Mutating a minibinder against an Actinomycetes DUF2255 family protein

Target, the DUF2255 protein or possibly one domain of it: MPMAAWNEEELARIDAADEVTLESERLDGSLRVPVPMWAVSAGGRAYVRAINGRISPWFRGVQSRNQGRVTATGFGTDVAFHDAEPAEQALVDDAYRAKYGHHDHLGMVLTEQARQATLRLTPR

Starting binder, 70 residues: MDEEEEYRINRLFFRLMRAAEKAAKEAKEKGDEEKYRRIKRILKGGFPPEQFIKELKKEGLYEEFMEPLE

Computed backbone of the complex, before any changes:
């Protein structure tokens, strides 16, 4: 069976949101407290980065089950989280620069720490 | 830092970053070059959330930016 994929409207709503809200699932399936995140789309895929890196409580919490929910303006859906491949990093960097280059604080998502904590989101 | 504190810091950070951006724009419009430069240094620093908040406190800007969030 093919993996679930984002449609064009979903990606547009993610791109239109300055911040999305992410909720990760605990092992029992309950949702953790929502966290605002910068999110980008690239190559038909959606991505986020954990600013504090892979050792952060948020990132480790996500990876306990790799499932959760994303909410953007007028849109919300269940997602799965996947580690992004190293080959995706340049494309994701460019997407962050394009969407958030008007923010002086862009650099926080372009550090090696943040890059190593890039997650690809898929709808489920 | 534990999970609850990280989540609290991250939520606060995005609100404070937006407040700082607004304040820098206002300072520039009013010709307050010193305030503008103090804020822009912090914004351009690319600091992680906890450090961003510490920098605002060092500059005496934290309380001002917290007021609209309360």
């Amino acid at each position: 069976m093919p993996m679930a994929a984002w449609n064009e409207e979903e990606l547009a709503r993610i791109d239109a949101a300055d911040e999305v809200t992410l909720e990760s699932e605990r092992l029992d399936g309950s949702l953790r407290v929502p966290v605002p995140m910068w999110a980008v789309s690239a190559g038909g895929r959606a991505y986020v980065r954990a600013i504090n890196g892979r050792i952060s409580p948020w990132f480790r919490g996500v990876q306990s089950r790799n499932q959760g929910r994303v909410t953007a303006t007028g849109f919300g859906t269940d997602v799965a989280f996947h580690d992004a491949e190293p080959a995706e990093q340049a494309l994701v960097d460019d997407a962050y620069r394009a969407k958030y280059g008007h923010h002086d604080h862009l650099g926080m998502v372009l550090t090696e720490q943040a890059r190593q904590a890039t997650l690809r989101l898929t709808p489920r | 830092m534990d999970e609850e504190e990280e989540y609290r810091i991250n939520r606060l950070f995005f609100r404070l970053m937006r407040a700082a951006e607004k304040a820098a724009k206002e300072a520039k419009e009013k010709g307050d070059e010193e305030k503008y430069r103090r804020i822009k240094r912090i914004l351009k620093g690319g600091f992680p959330p906890e450090q961003f908040i510490k920098e605002l406190k060092k500059e005496g800007l934290y309380e001002e930016f917290m007021e609209p969030l309360e």

The binder's first helix lies across target residues Val35, Pro36, Trp38 and Trp58, with salt bridges to the target's Arg32 and Glu19. Its second helix and the following loop meet a target loop containing Asp104 and His105. All structures and binding outcomes here are computed predictions, not measurements. Each step mutates the baseline, the best binder so far.

Per the model, Gly46→Asn probably enhances recognition of the target. Glycine, in the loop after the second helix, only grazes the target, whereas asparagine rests against target Gly107 and hydrogen-bonds to its backbone. This plausibly anchors the loop, and Asn46 enters the baseline.

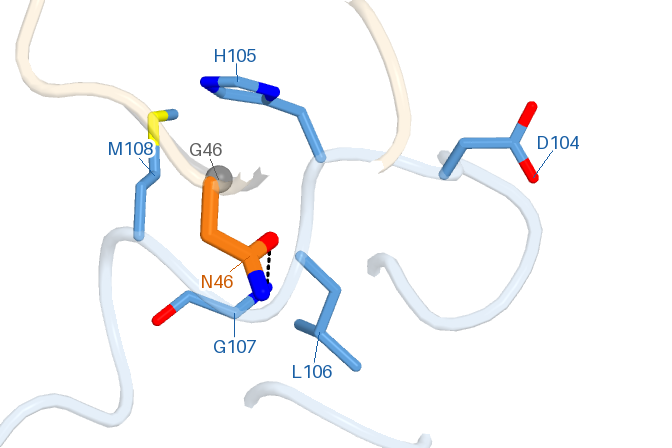
Gly46→Asn, old residue in gray and new in orange, with target residues Asp104 through Met108 in blue. In every panel, a dashed line is a polar contact in that particular model; the text follows the consensus of the predictions, so the two can differ.

With Asn10→Gln and Lys44→Arg, predicted engagement likely intensifies. In the first helix, Asn10 hardly reaches the target, but glutamine, one carbon longer, contacts target Val35 and hydrogen-bonds to the Pro36 backbone. In the second helix, Arg44 leans on target Asp104 as lysine did. The added reach is a plausible explanation, though neither mutation is tested alone. Both are kept.

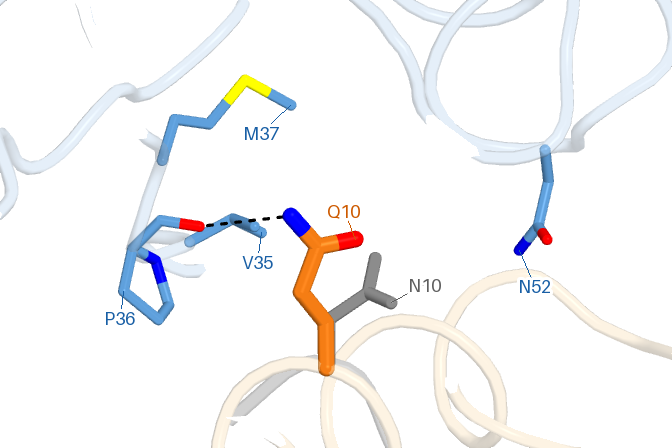
Asn10→Gln with target Val35, Pro36, Met37 and Asn52.

Glu6→Gln with Phe14→Asp is predicted to reduce affinity sharply compared with the baseline. In the first helix, Glu6 hydrogen-bonds to target Asn52 and the Trp58 backbone, while Phe14 covers target Glu19, Pro36, Trp38 and Met108. The variant cannot be placed reliably. A carboxylate would plausibly suit that largely hydrophobic patch poorly, especially beside a glutamate, but Gln6 may contribute. Neither is kept.

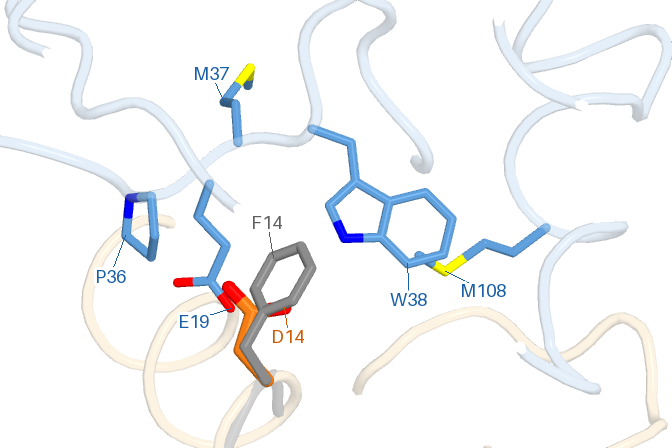
Phe14→Asp laid onto the earlier pose, with target Glu19, Pro36, Trp38 and Met108.

Per the model, Glu21→Asn with Lys40→Asn probably impairs recognition severely. Binder Glu21, in the first helix, gives up its hydrogen bond to target His103, and Lys40, in the second, its salt bridge to target Asp104. Both asparagines seem too short to substitute. The backbone-to-backbone bond between binder Leu43 and target His105 also goes. The baseline stands.

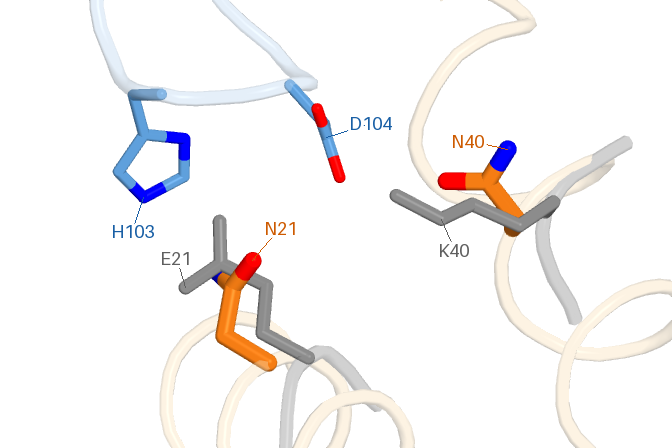
Glu21→Asn and Lys40→Asn with target His103 and Asp104.

With Gln10→Ser and Leu43→Lys, modelled engagement likely fades greatly. No dependable bound structure emerges. Serine may be too short to reach the target's Pro36 backbone, and a charge at second-helix position 43 may disturb that residue's backbone bonding to target His105. Both are discarded.

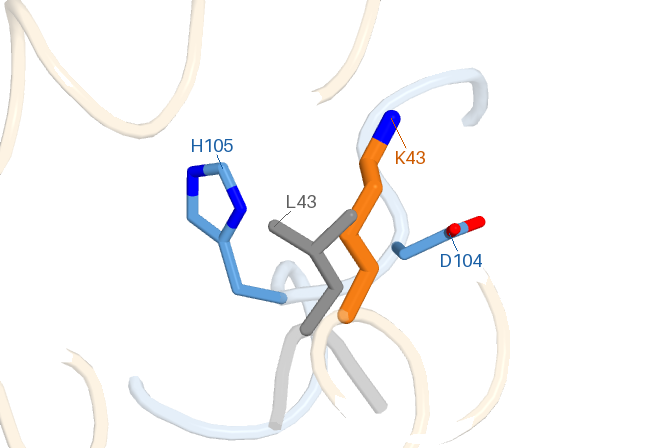
Leu43→Lys with target Asp104 and His105.

Arg11→Lys with Glu21→Arg, both in the first helix, is predicted to reduce affinity. Lys11 still touches target Pro36, and Arg21 still hydrogen-bonds to target His103, so the local contacts do not explain the decline. Elsewhere, binder Phe14 loses target Met108 and binder Pro49 loses target Ile51. The baseline is unchanged.

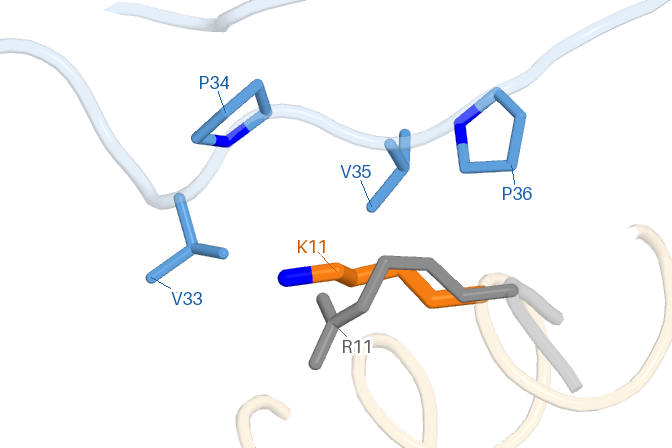
Arg11→Lys with target Val33 through Pro36.

Per the model, Glu6→Tyr with Lys40→Asp probably impairs recognition by a wide margin. Tyr6 keeps a hydrogen bond to target Asn52 and lies against Ser56, Pro57 and Trp58. Asp40 replaces the salt bridge to target Asp104 with a close approach of negative charges, and binder Gln10 and Leu43 lose hydrogen bonds. Repulsion is a reasonable suspect. The pair is dropped.

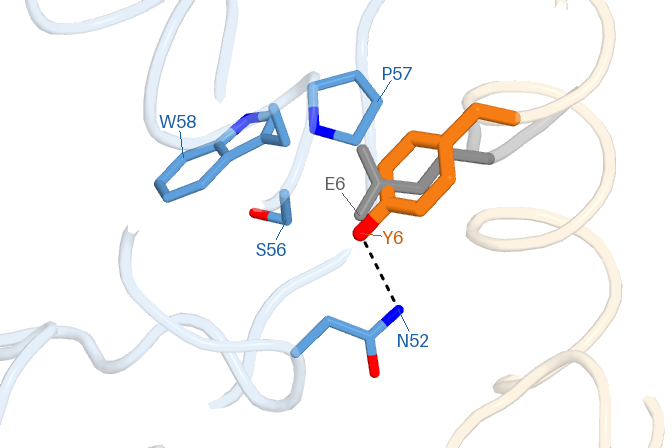
Glu6→Tyr with target Asn52, Ser56, Pro57 and Trp58.

With Ala24→Lys and Phe47→Thr, computed engagement likely intensifies. Ala24, in the first helix, has no lasting contact, whereas lysine forms a salt bridge with target Asp104. In the binder's loop, Thr47 gives up the ring's contact with target His105 but keeps the backbone hydrogen bond. Binder Glu21 shifts its hydrogen bond from target His103 to the Asp104 backbone, close to that residue's like charge. The added positive charge may account for the gain, and both mutations carry forward.

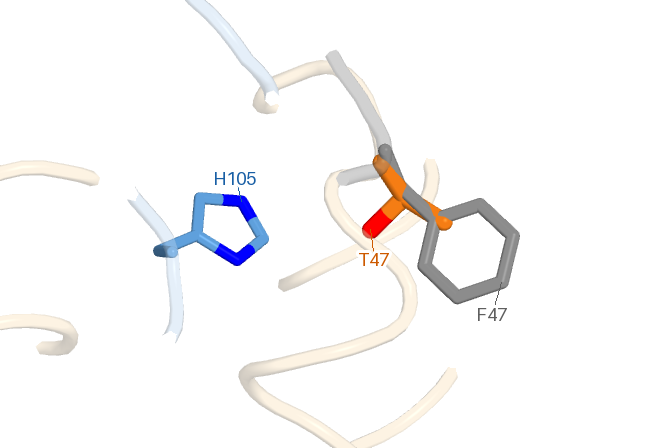
Phe47→Thr with target His105.

Glu6→Tyr with Pro49→Tyr is predicted to enhance affinity over the baseline. Tyr6 trades glutamate's bond to the target Trp58 backbone for one to Asn52, and spreads over Ser56, Pro57 and Trp58. In the binder's loop, Tyr49 settles against target Ile51 and Asn52, which proline only brushed. Both are kept. Since Tyr6 is acceptable here, Asp40 looks more likely to have caused the earlier loss.

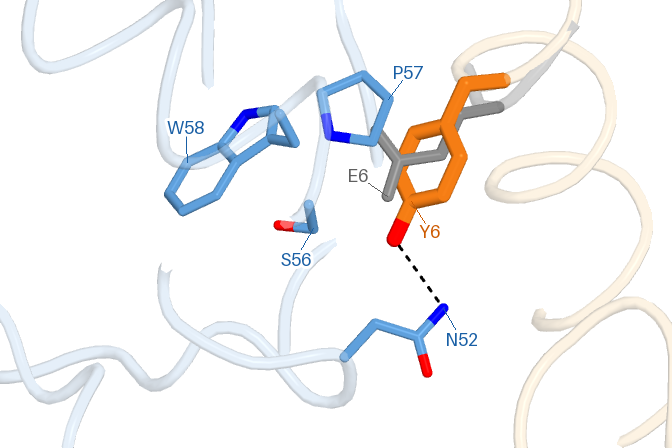
Glu6→Tyr beside target Asn52 and Ser56 through Trp58.

Per the model, Arg18→Lys with Glu70→Gln probably leaves recognition intact. Lysine preserves the first helix's salt bridge to target Glu19, suggesting that either positive side chain serves. The binder's terminal residue 70 makes no stable contact in either form. The baseline stays as it is.

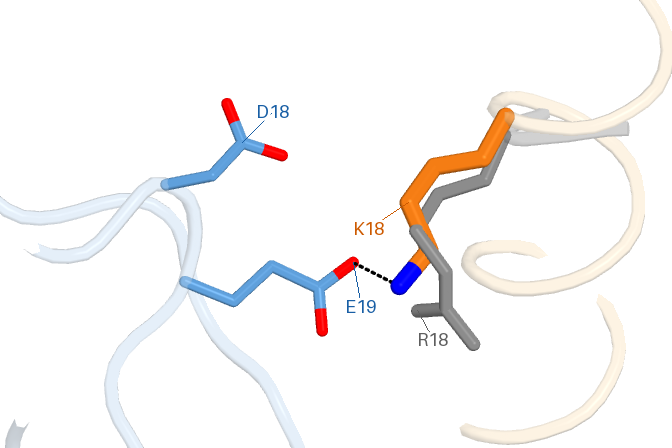
Arg18→Lys with target Asp18 and Glu19.

The Gln10→Leu variant's predicted engagement likely fades. Leucine touches target Val35, Pro36 and Trp58, but its side chain cannot hydrogen-bond to the Pro36 backbone. This lone mutation suggests that extra hydrophobic contact does not repay the lost bond. Gln10 stays.

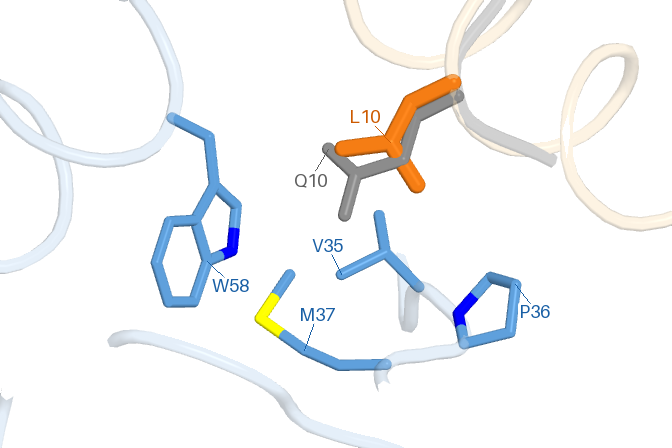
Gln10→Leu with target Val35, Pro36, Met37 and Trp58.

Arg11→Lys with Arg41→Ala is predicted to preserve affinity. Lys11 rests on target Pro36 as arginine does, and second-helix position 41 has no persistent contact before or after. Neither is adopted. The tolerance of Lys11 points to Arg21 as the liability in their earlier pairing, although the baseline has since changed.

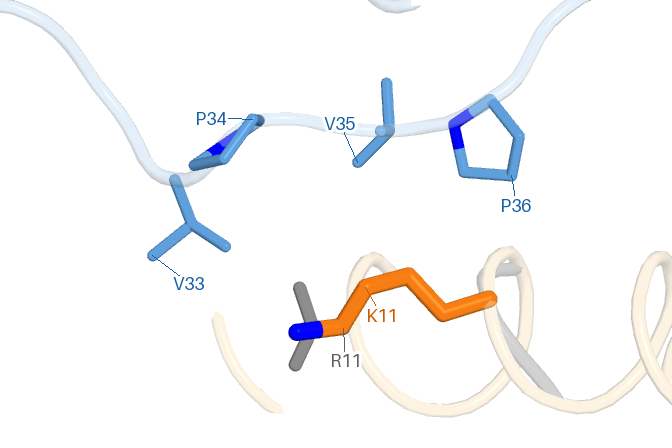
Arg11→Lys beside target Val33, Pro34, Val35 and Pro36.

Per the model, Met1→Lys with Gln10→Tyr probably impairs recognition heavily. The binder's first residue loses only a glancing contact with target Pro57. Tyr10 retains the bond to the target Pro36 backbone, so that bond alone does not secure the outcome. Binder Tyr6 loses its bond to target Asn52 and its contact with Ser56, perhaps because the bulky new ring shifts the helix. Both are discarded.

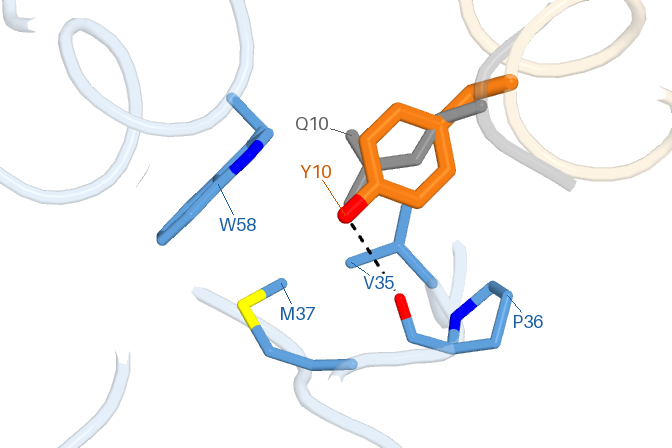
Gln10→Tyr with target Val35, Pro36, Met37 and Trp58.

With Tyr7→Ile and Tyr49→Leu, modelled engagement likely fades steeply. In the first helix, Tyr7 spans target Arg32, Val33, Val35 and Trp58, while isoleucine reaches only the valines. Leu49 loses hold of target Ile51 and Asn52. Both sites may need the reach of a ring, though their shares of the loss cannot be separated. The tyrosines stay.

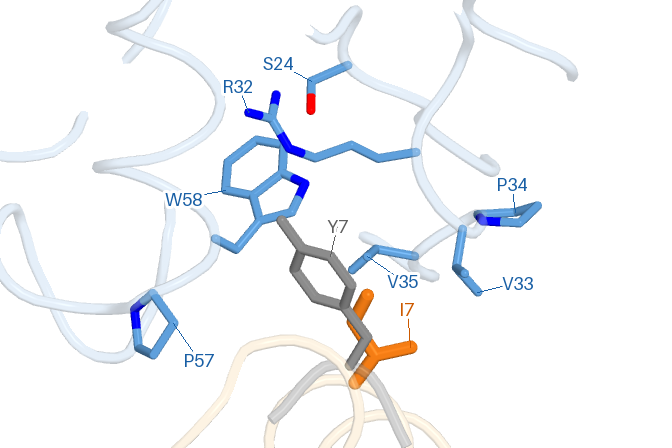
Tyr7→Ile with target residues including Arg32, Val33, Val35 and Trp58.

Glu3→Trp with Gln10→Leu is predicted to reduce affinity greatly. Near the start of the first helix, Trp3 touches target Pro57 in place of glutamate's salt bridge to target Arg32. Leu10 again lacks the bond to target Pro36. The drop exceeds that for Leu10 alone on the same baseline, suggesting that the salt bridge matters. Neither is kept.

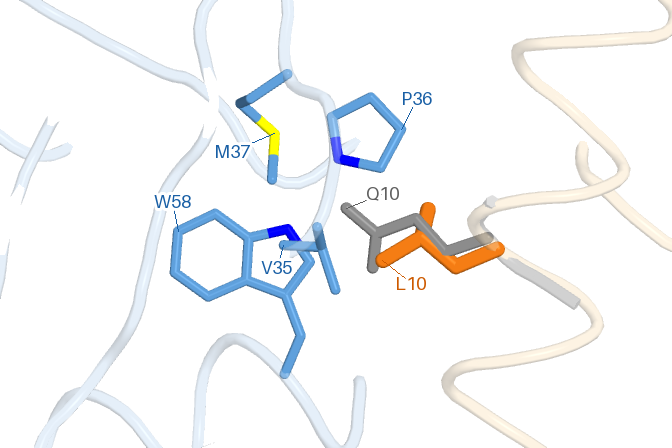
Gln10→Leu beside target Val35 through Met37 and Trp58.

Per the model, Gln10→Gly with Leu43→Phe probably impairs recognition drastically. The bound arrangement is too uncertain to read. Glycine removes the side chain that reaches target Val35 and Pro36 and may loosen the helix, while phenylalanine may crowd target Asp104 and His105, where leucine fits. The baseline holds.

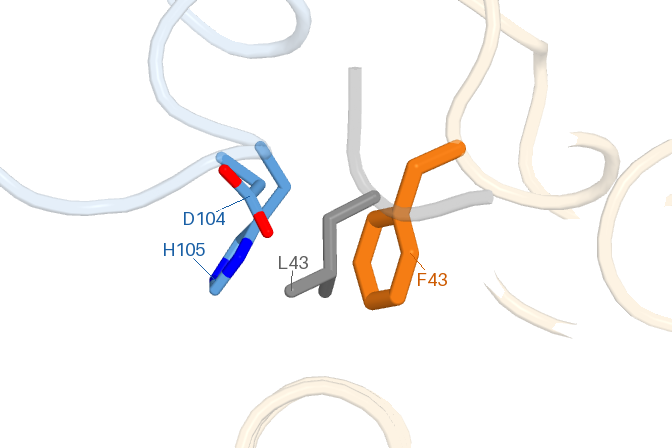
Leu43→Phe with target Asp104 and His105.

The best design carries Glu6→Tyr, Asn10→Gln, Ala24→Lys, Lys44→Arg, Gly46→Asn, Phe47→Thr and Pro49→Tyr. It is predicted to bind far better than the start, with a confidently modelled interface.

Its sequence: MDEEEYYRIQRLFFRLMRAAEKAKKEAKEKGDEEKYRRIKRILRGNTPYEQFIKELKKEGLYEEFMEPLE

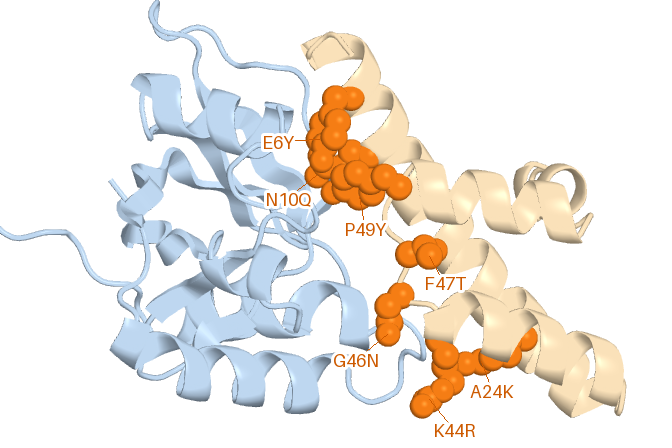
The whole final complex, target in pale blue and binder in pale orange, with side chains that differ from the start as orange spheres.

Against this target, the predictions favor a first helix with a hydrophobic face, where binder Phe13, Phe14 and Met17 together cover target Pro36, Trp38, His105 and Met108. They favor tyrosines at binder positions 6 and 7 around target Trp58, and at 49 against target Ile51 and Asn52. Binder position 10 does best with glutamine, which seems to combine reach, modest bulk and a hydrogen bond to the target Pro36 backbone.

Around that core, the predictions favor complementary charges: binder Glu3 for target Arg32, arginine or lysine at 18 for target Glu19, and lysines at 24 and 40 for target Asp104. They also favor hydrogen bonds from the backbone of binder Leu43 and Thr47 to target His105, and from binder Asn46 to the target Gly107 backbone.

The predictions disfavor acidic residues at binder positions 14 and 40, smaller aliphatic side chains at 7 and 49, asparagine or arginine at 21, and the replacements tried for Glu3, Gln10 and Leu43. Most of these cautions rest on paired mutations, and the one for Leu43 is especially tentative because it only ever changes alongside Gln10.